# Fitting an antibody Fv to 8-oxo-dGTP diphosphatase

The surface this antibody covers on 8-oxo-dGTP diphosphatase, from Hyphomicrobiales, is built from loops and neighboring parts of strands and helices. It mixes leucines and aromatic rings with charged side chains and exposed backbone.

Target: MCIKSPLLLVVACALLDQNNRVLLTERPEGKSLAGLWEFPGGKVEQGETPEISLIRELEEELGVYVQVNNLHPLTFASHSYATFHLLMPLYLCDHYEGVAQGREGQNLEWVFINDLDKYSMPDADKPLVQVLKNHLL

Starting design: VH: QVQLVQSGAEVKKPGASVKVSCKGSGYTSTNYDIHWVRQAPGQRLEWIGEILTFNRKTKYNQKFKGRVTLTVDISASTAYMELSSLRSEDTAVYYCARGEPYVDVLIWGQGTLVTVSS VL: DVVMTQSPLSLPVTPGEPASISCRSSQSLTDWKDDNSLNWYLQKPGQSPQLLIYGVSNRASGVPDRFSGSGSGTDFTLKISRVEAEDVGVYYCMQSLKGPVTFGQGTKVEIK

Predicted structure:
Amino acid sequence: MCIKSPLLLVVACALLDQNNRVLLTERPEGKSLAGLWEFPGGKVEQGETPEISLIRELEEELGVYVQVNNLHPLTFASHSYATFHLLMPLYLCDHYEGVAQGREGQNLEWVFINDLDKYSMPDADKPLVQVLKNHLL
Amino acid sequence: QVQLVQSGAEVKKPGASVKVSCKGSGYTSTNYDIHWVRQAPGQRLEWIGEILTFNRKTKYNQKFKGRVTLTVDISASTAYMELSSLRSEDTAVYYCARGEPYVDVLIWGQGTLVTVSS
Amino acid sequence: DVVMTQSPLSLPVTPGEPASISCRSSQSLTDWKDDNSLNWYLQKPGQSPQLLIYGVSNRASGVPDRFSGSGSGTDFTLKISRVEAEDVGVYYCMQSLKGPVTFGQGTKVEIK
Repeated sequence: MCIKSPLLLVVACALLDQNNRVLLTERPEGKSLAGLWEFPGGKVEQGETPEISLIRELEEELGVYVQVNNLHPLTFASHSYATFHLLMPLYLCDHYEGVAQGREGQNLEWVFINDLDKYSMPDADKPLVQVLKNHLL
Repeated sequence: QVQLVQSGAEVKKPGASVKVSCKGSGYTSTNYDIHWVRQAPGQRLEWIGEILTFNRKTKYNQKFKGRVTLTVDISASTAYMELSSLRSEDTAVYYCARGEPYVDVLIWGQGTLVTVSS
Repeated sequence: DVVMTQSPLSLPVTPGEPASISCRSSQSLTDWKDDNSLNWYLQKPGQSPQLLIYGVSNRASGVPDRFSGSGSGTDFTLKISRVEAEDVGVYYCMQSLKGPVTFGQGTKVEIK
């Protein structure tokens, strides 16, 4: 499908562990906003549904394997940048196989929900933190 | 809409320093990075460095390390590039540019001509 | 540093004819998420560079559909299906994935 809109679709996941922590990944050097922390995820590729894209990204980035029925839509970020508009669905997932590892060399941190405000995040990710806190606390 | 407005043209002698300002508007206080790029007459675009505003971390092209300093004044929404020990080959148009996340693109200021002549 | 090599460096065209610009990188531009990080800018005479294409093939807002980008890895192409007078200027490819940001030499497109 040819998309002529400046809309950019990026999917993200709040992976939860058994201790009420969520996984954040640190943006690597060479990217805009290197050193900021974000929810794992990635761009939706042509021909993919948001769920399929997220499953692919979690495996590639983290070595974590998720089924579609374990992805629960929670909210989305809708944020205007100068050259595009970001739409970023956030899914919850607390049932998955594998142990998260930075398979592409990125740093990972498991963060207690109450501590999320201590992490520097991109502007688009910041509103998601409040929704997560309201939902999980 | 994001706009970057740079300070005006400068004429300098060899050995002097120049400080170019880059004032941003059309965005709120957010985490962003500012790049500096120059273009000598008839030459390609050449990246000088970048500064990330939330922690002021800088990265410089090795060619300019030791002569360039990037700073930012968050309260004034203004980034600065200072280049010292100027030479005639530093004559160029100097651009600031704001990086956009996810797509790694640049939004450019209008450019500042710096002329170095004896 | 990643070296970006454009060809041709000069491209005189007749209005209405197609144009094609090649950009080759010295290292793969595939990032850790398998995205290719290659952008194209146009610098019209007397202006600052403006974004045409991001992420290899995505047109920026307001860019006519006669512009298209393609490629992967180390080889990338910008095509203009029918050149118009307003398309004159210098075209640059850019990478920001590895080490310092680097640009191609530029391709000057001008009307014959």

All structures and binding outcomes here are computed, not measured. Numbering is sequential along each chain. Binder residues are marked VH or VL, and unmarked residues belong to the target. Each mutant is made from, and compared with, the best design so far.

## Mutant 1

Problem: What does VH Leu106Ala do in CDR-H3?

Solution: It ranks better and is kept. The leucine has no steady target contact, and the alanine only grazes Thr83. VL Leu51 now packs against Thr83 and VL Ser61 hydrogen-bonds to Ser5, although VH Tyr102 loses contacts. The smaller side chain may let VL settle closer.

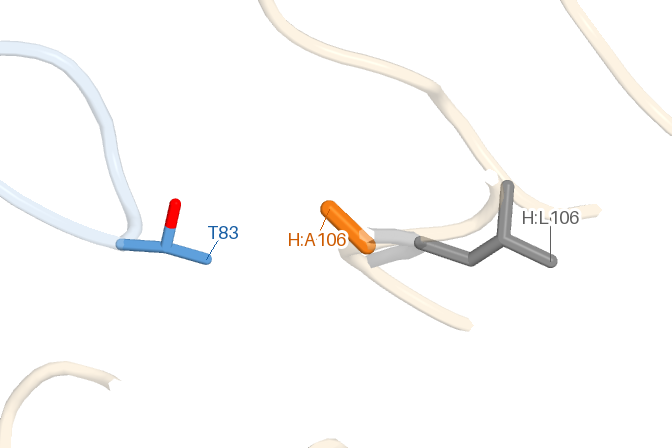
VH Leu106Ala beside Thr83, with the old side chain gray, the new one orange and the target blue. Throughout, dashed lines are the polar contacts of just the one model drawn; the text counts only contacts that most of the models share.

## Mutant 2

Problem: How does VH Glu100Trp fare in CDR-H3?

Solution: Predicted binding is greatly reduced, so glutamate stays. It lies against Tyr81 and Ala82 and hydrogen-bonds to the backbone of Ala82 and Thr83. The mutant cannot be placed reliably, perhaps because tryptophan is too bulky and cannot accept those bonds.

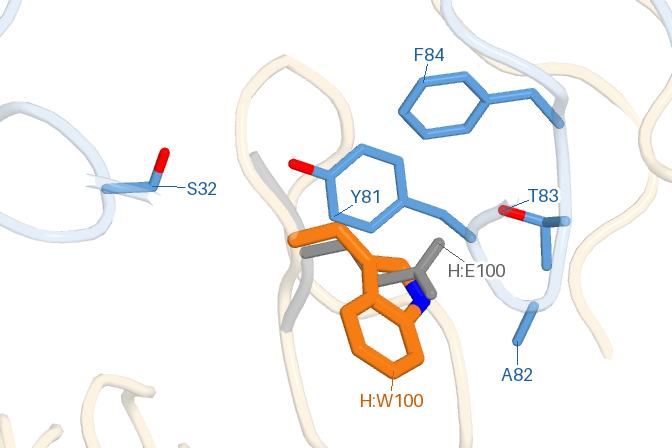
VH Glu100Trp with Ser32 and Tyr81 through Phe84.

## Mutant 3

Problem: What follows from VH Asn31Leu + Leu52Asp, in CDR-H1 and CDR-H2?

Solution: The pair ranks far worse and is dropped. VH Asn31 touches Leu36 and hydrogen-bonds to the Met121 backbone, while VH Leu52 brushes Leu33 and Ala34. No dependable complex emerges for the mutant. Losing that bond or putting charge beside nonpolar residues could each be responsible.

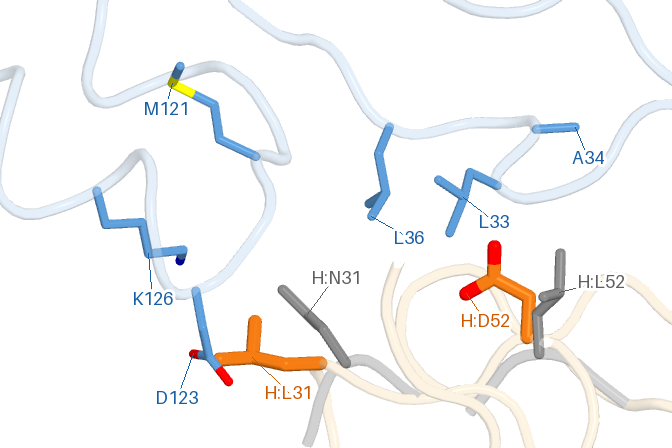
VH Asn31Leu + Leu52Asp with Leu33, Ala34, Leu36 and Met121.

## Mutant 4

Problem: What is the effect of VH Asp33Glu + Ile107Asp, in CDR-H1 and CDR-H3?

Solution: Predicted binding is about unchanged, and neither is kept. The longer glutamate rests more fully on Ser32 and Leu33, while the new aspartate gives up most of isoleucine's contact with Ala82. These effects may cancel, or both may be small.

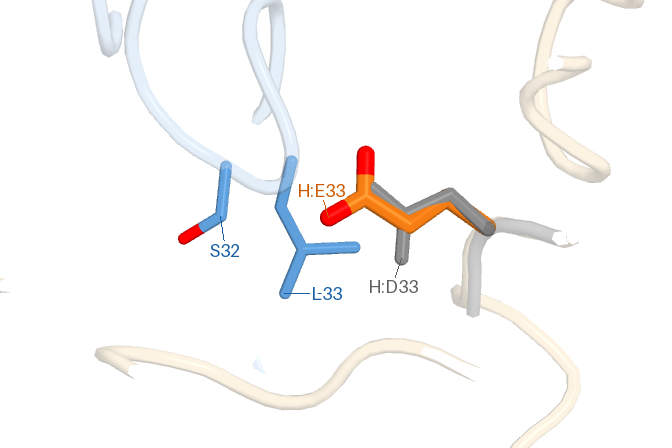
VH Asp33Glu beside Ser32 and Leu33.

## Mutant 5

Problem: How does VH Ser29Tyr + Tyr102Arg, in CDR-H1 and CDR-H3, compare?

Solution: It is a far poorer predicted binder and is set aside. It removes a serine that hydrogen-bonds to Asp123 and a ring lying against Leu8 and Val10. Arginine plausibly suits that hydrophobic patch badly, but with paired replacements and no trustworthy structure, the cause remains open.

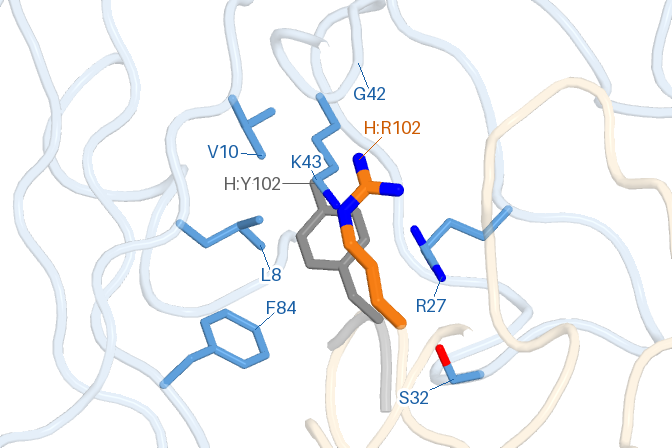
VH Tyr102Arg with Leu8, Val10, Arg27 and Phe84.

## Mutant 6

Problem: What happens with VH Pro101Leu in CDR-H3?

Solution: Predicted binding is greatly improved, and leucine is carried forward. Proline contacts Leu33 and Tyr81, whereas leucine reaches Arg27, Tyr81 and Pro122. VL Asp35 also gains a salt bridge to Arg27 and a hydrogen bond to Ser32. Leucine probably fills this space better, and removing proline's backbone constraint may help the loop adjust.

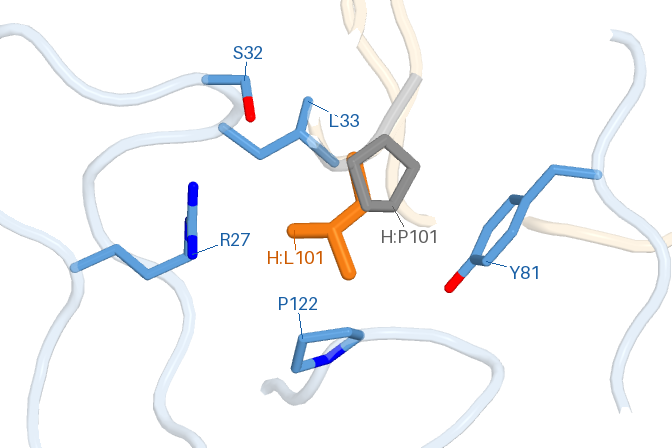
VH Pro101Leu among Arg27, Leu33, Tyr81 and Pro122.

## Mutant 7

Problem: What does VH Ser29Asp + Asp33Ser do in CDR-H1?

Solution: The pair is predicted to be helpful, and both are kept. VH Asp29 trades serine's hydrogen bond to Asp123 for one to His79, despite lying against the like-charged Asp123. VH Ser33 makes less contact with Leu33, and the VH Asn31 backbone gains a bond to Asp123. Neither replacement can be credited alone.

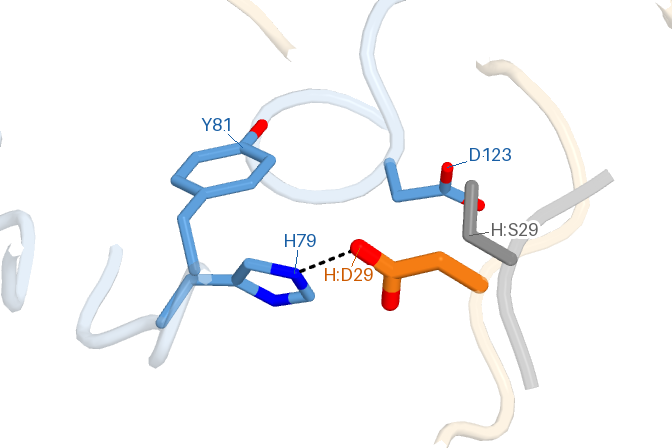
VH Ser29Asp with His79, Tyr81 and Asp123.

## Mutant 8

Problem: Where does VH Asn31Thr, in CDR-H1, rank?

Solution: It ranks about the same, so asparagine stays. Threonine keeps the Leu36 contact and exchanges the Met121 hydrogen bond for further bonding to Asp123. Either small polar residue seems to find a partner here.

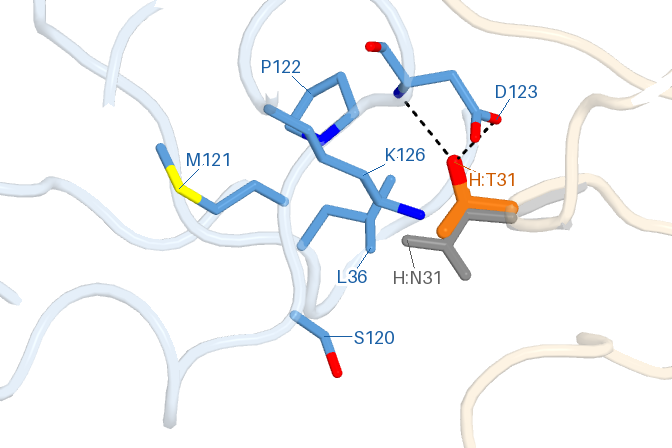
VH Asn31Thr with Leu36, Met121 and Asp123.

## Mutant 9

Problem: What comes of VL Asp35Glu in CDR-L1?

Solution: It is predicted to be harmless, with no clear gain, and is not adopted. Both acids form a salt bridge with Arg27, touch Lys31 and hydrogen-bond to Ser32, which suggests room for either length. VL Lys33 loses both a salt bridge to Glu60 and an unfavorable approach to Arg56.

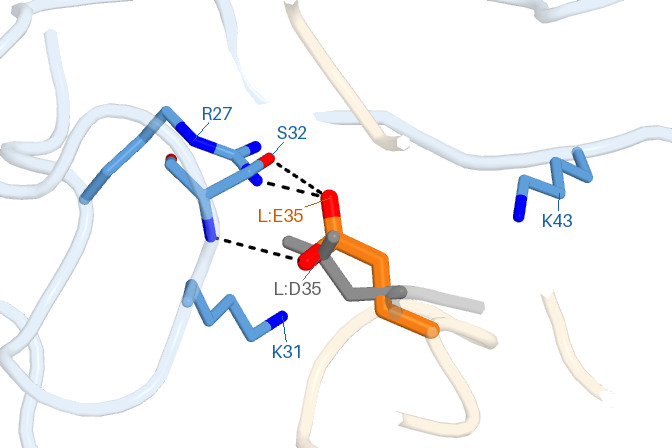
VL Asp35Glu with Arg27, Lys31 and Ser32.

## Mutant 10

Problem: How does VH Asp29Tyr + Tyr102Phe fare?

Solution: It is much less likely to bind, by the model, and is dropped. VH Asp29 bonds to His79, and VH Tyr102 nestles against Leu8 and Phe84. The mutant's placement is uncertain. Phenylalanine lacks only the hydroxyl, and mutant 5 also carries VH Tyr29, so bulk at that position is a suspect, though the hydroxyl may matter too.

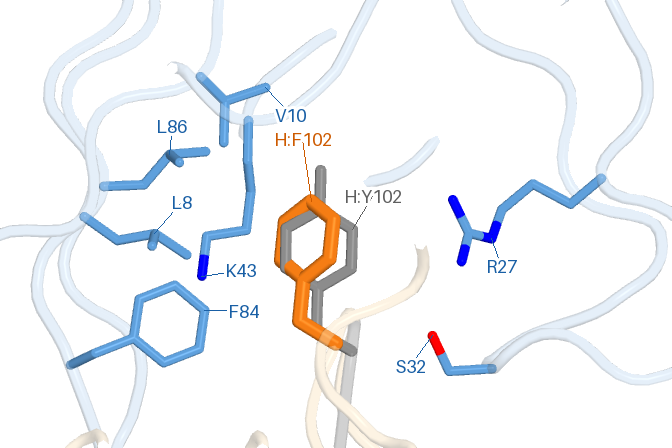
VH Tyr102Phe with Leu8, Val10, Ser32 and Phe84.

## Mutant 11

Problem: What does VH Leu101His + Val103Tyr do in CDR-H3?

Solution: The pair is predicted to be very harmful and is discarded. Histidine retains leucine's packing partners and adds hydrogen bonds to Arg27, Ser32 and Glu38. Tyrosine, like valine, touches Phe84. These contacts do not explain the drop, although burying a polar ring may be costly, and VH Glu100 and VH Tyr102 lose contacts with Ala82 and Ser32, respectively.

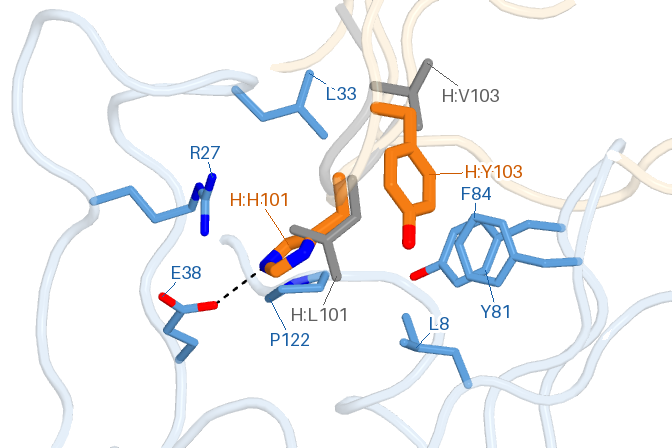
VH Leu101His + Val103Tyr with Arg27, Glu38, Tyr81, Phe84 and Pro122.

## Mutant 12

Problem: What follows from VH Asp29Ser + Phe54Gly, in CDR-H1 and CDR-H2?

Solution: It ranks far worse and is not kept. Phenylalanine covers Leu33, Gly35, Leu36 and Ser120, while glycine scarcely reaches Ser120. Serine bonds to Asp123 in place of His79. Since earlier leading designs accommodate VH Ser29, the missing ring is the likelier cause, though it is not tested alone.

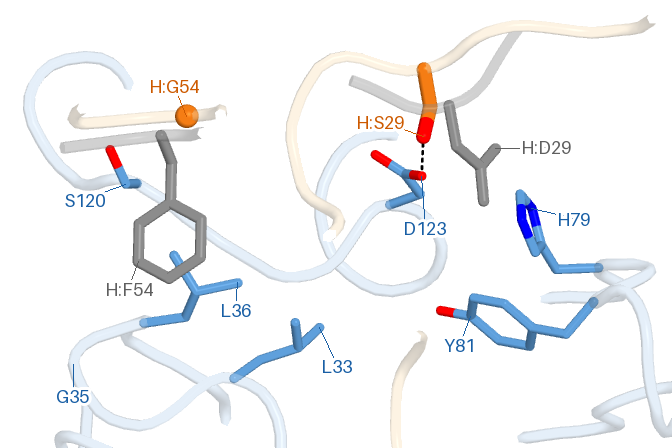
VH Asp29Ser + Phe54Gly with Leu33, Gly35, Leu36, His79, Ser120 and Asp123.

## Mutant 13

Problem: What is the effect of VH Thr30Ala in CDR-H1?

Solution: Predicted binding is essentially unchanged, and threonine stays. Alanine loses the hydrogen bond to Lys126 but keeps the backbone bond to Asp123. The threonine hydroxyl apparently contributes little.

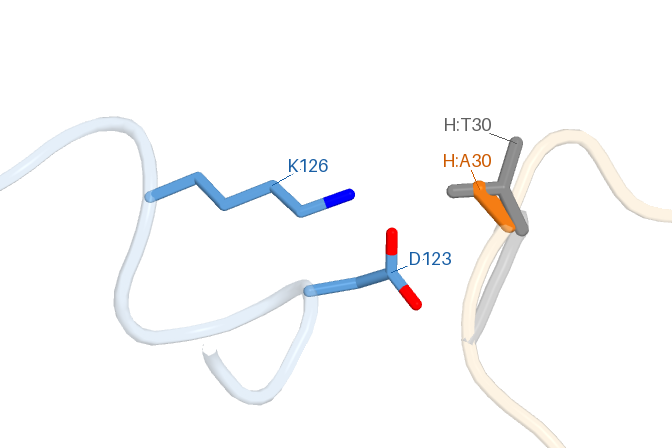
VH Thr30Ala beside Asp123 and Lys126.

## Mutant 14

Problem: How does VH Thr30Glu + Asn31Leu, in CDR-H1, compare?

Solution: It is a poorer predicted binder and is dropped. Glutamate forms a salt bridge with Lys126 but also approaches the negative Asp123. Leucine packs more widely yet loses the Met121 hydrogen bond, and VH Phe54 loses contact with Gly35 and Ser120. Repulsion, lost contacts or both may outweigh the gains.

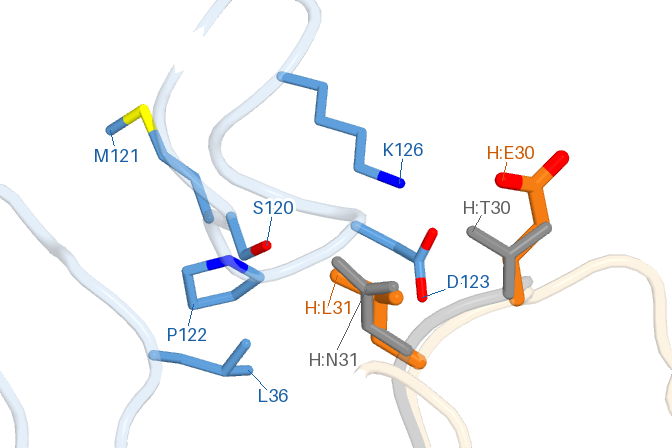
VH Thr30Glu + Asn31Leu with Leu36, Met121, Asp123 and Lys126.

## The best design

Mutant 7 is the overall best, carrying VH Ser29Asp + Asp33Ser + Pro101Leu + Leu106Ala. It ranks far better than the start, and its interface is predicted with confidence.

Final design: VH: QVQLVQSGAEVKKPGASVKVSCKGSGYTDTNYSIHWVRQAPGQRLEWIGEILTFNRKTKYNQKFKGRVTLTVDISASTAYMELSSLRSEDTAVYYCARGELYVDVAIWGQGTLVTVSS VL: DVVMTQSPLSLPVTPGEPASISCRSSQSLTDWKDDNSLNWYLQKPGQSPQLLIYGVSNRASGVPDRFSGSGSGTDFTLKISRVEAEDVGVYYCMQSLKGPVTFGQGTKVEIK

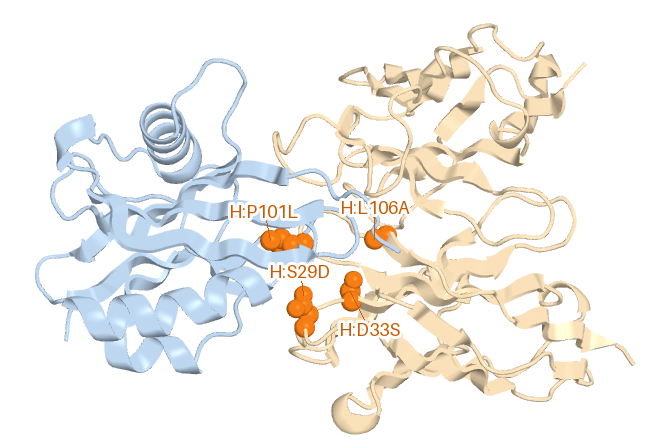
The final complex, with the target pale blue, the binder pale orange and side chains that differ from the start as orange spheres.

## What this target wants

The predictions favor an interface centered on CDR-H3. VH Glu100 supplies a hydrogen-bond acceptor for the Ala82 backbone, VH Leu101 fits a nonpolar side chain among Arg27, Tyr81 and Pro122, and a small residue suits VH position 106. Evidence from paired replacements also supports keeping VH Tyr102 and VH Val103 against Phe84, and the VH Phe54 ring over Leu33 and Leu36.

Around this core, the model favors a small polar residue at VH position 31 and the combination of VH Asp29 with VH Ser33. It accepts either acid at VL position 35, facing Arg27, and alanine at VH position 30.

The predictions argue against tryptophan at VH position 100. Less certainly, they disfavor tyrosine at VH 29, leucine at VH 31, and removing or adding polarity to the side chains that cover hydrophobic patches. Extra hydrogen bonds or salt bridges do not by themselves make a better predicted binder.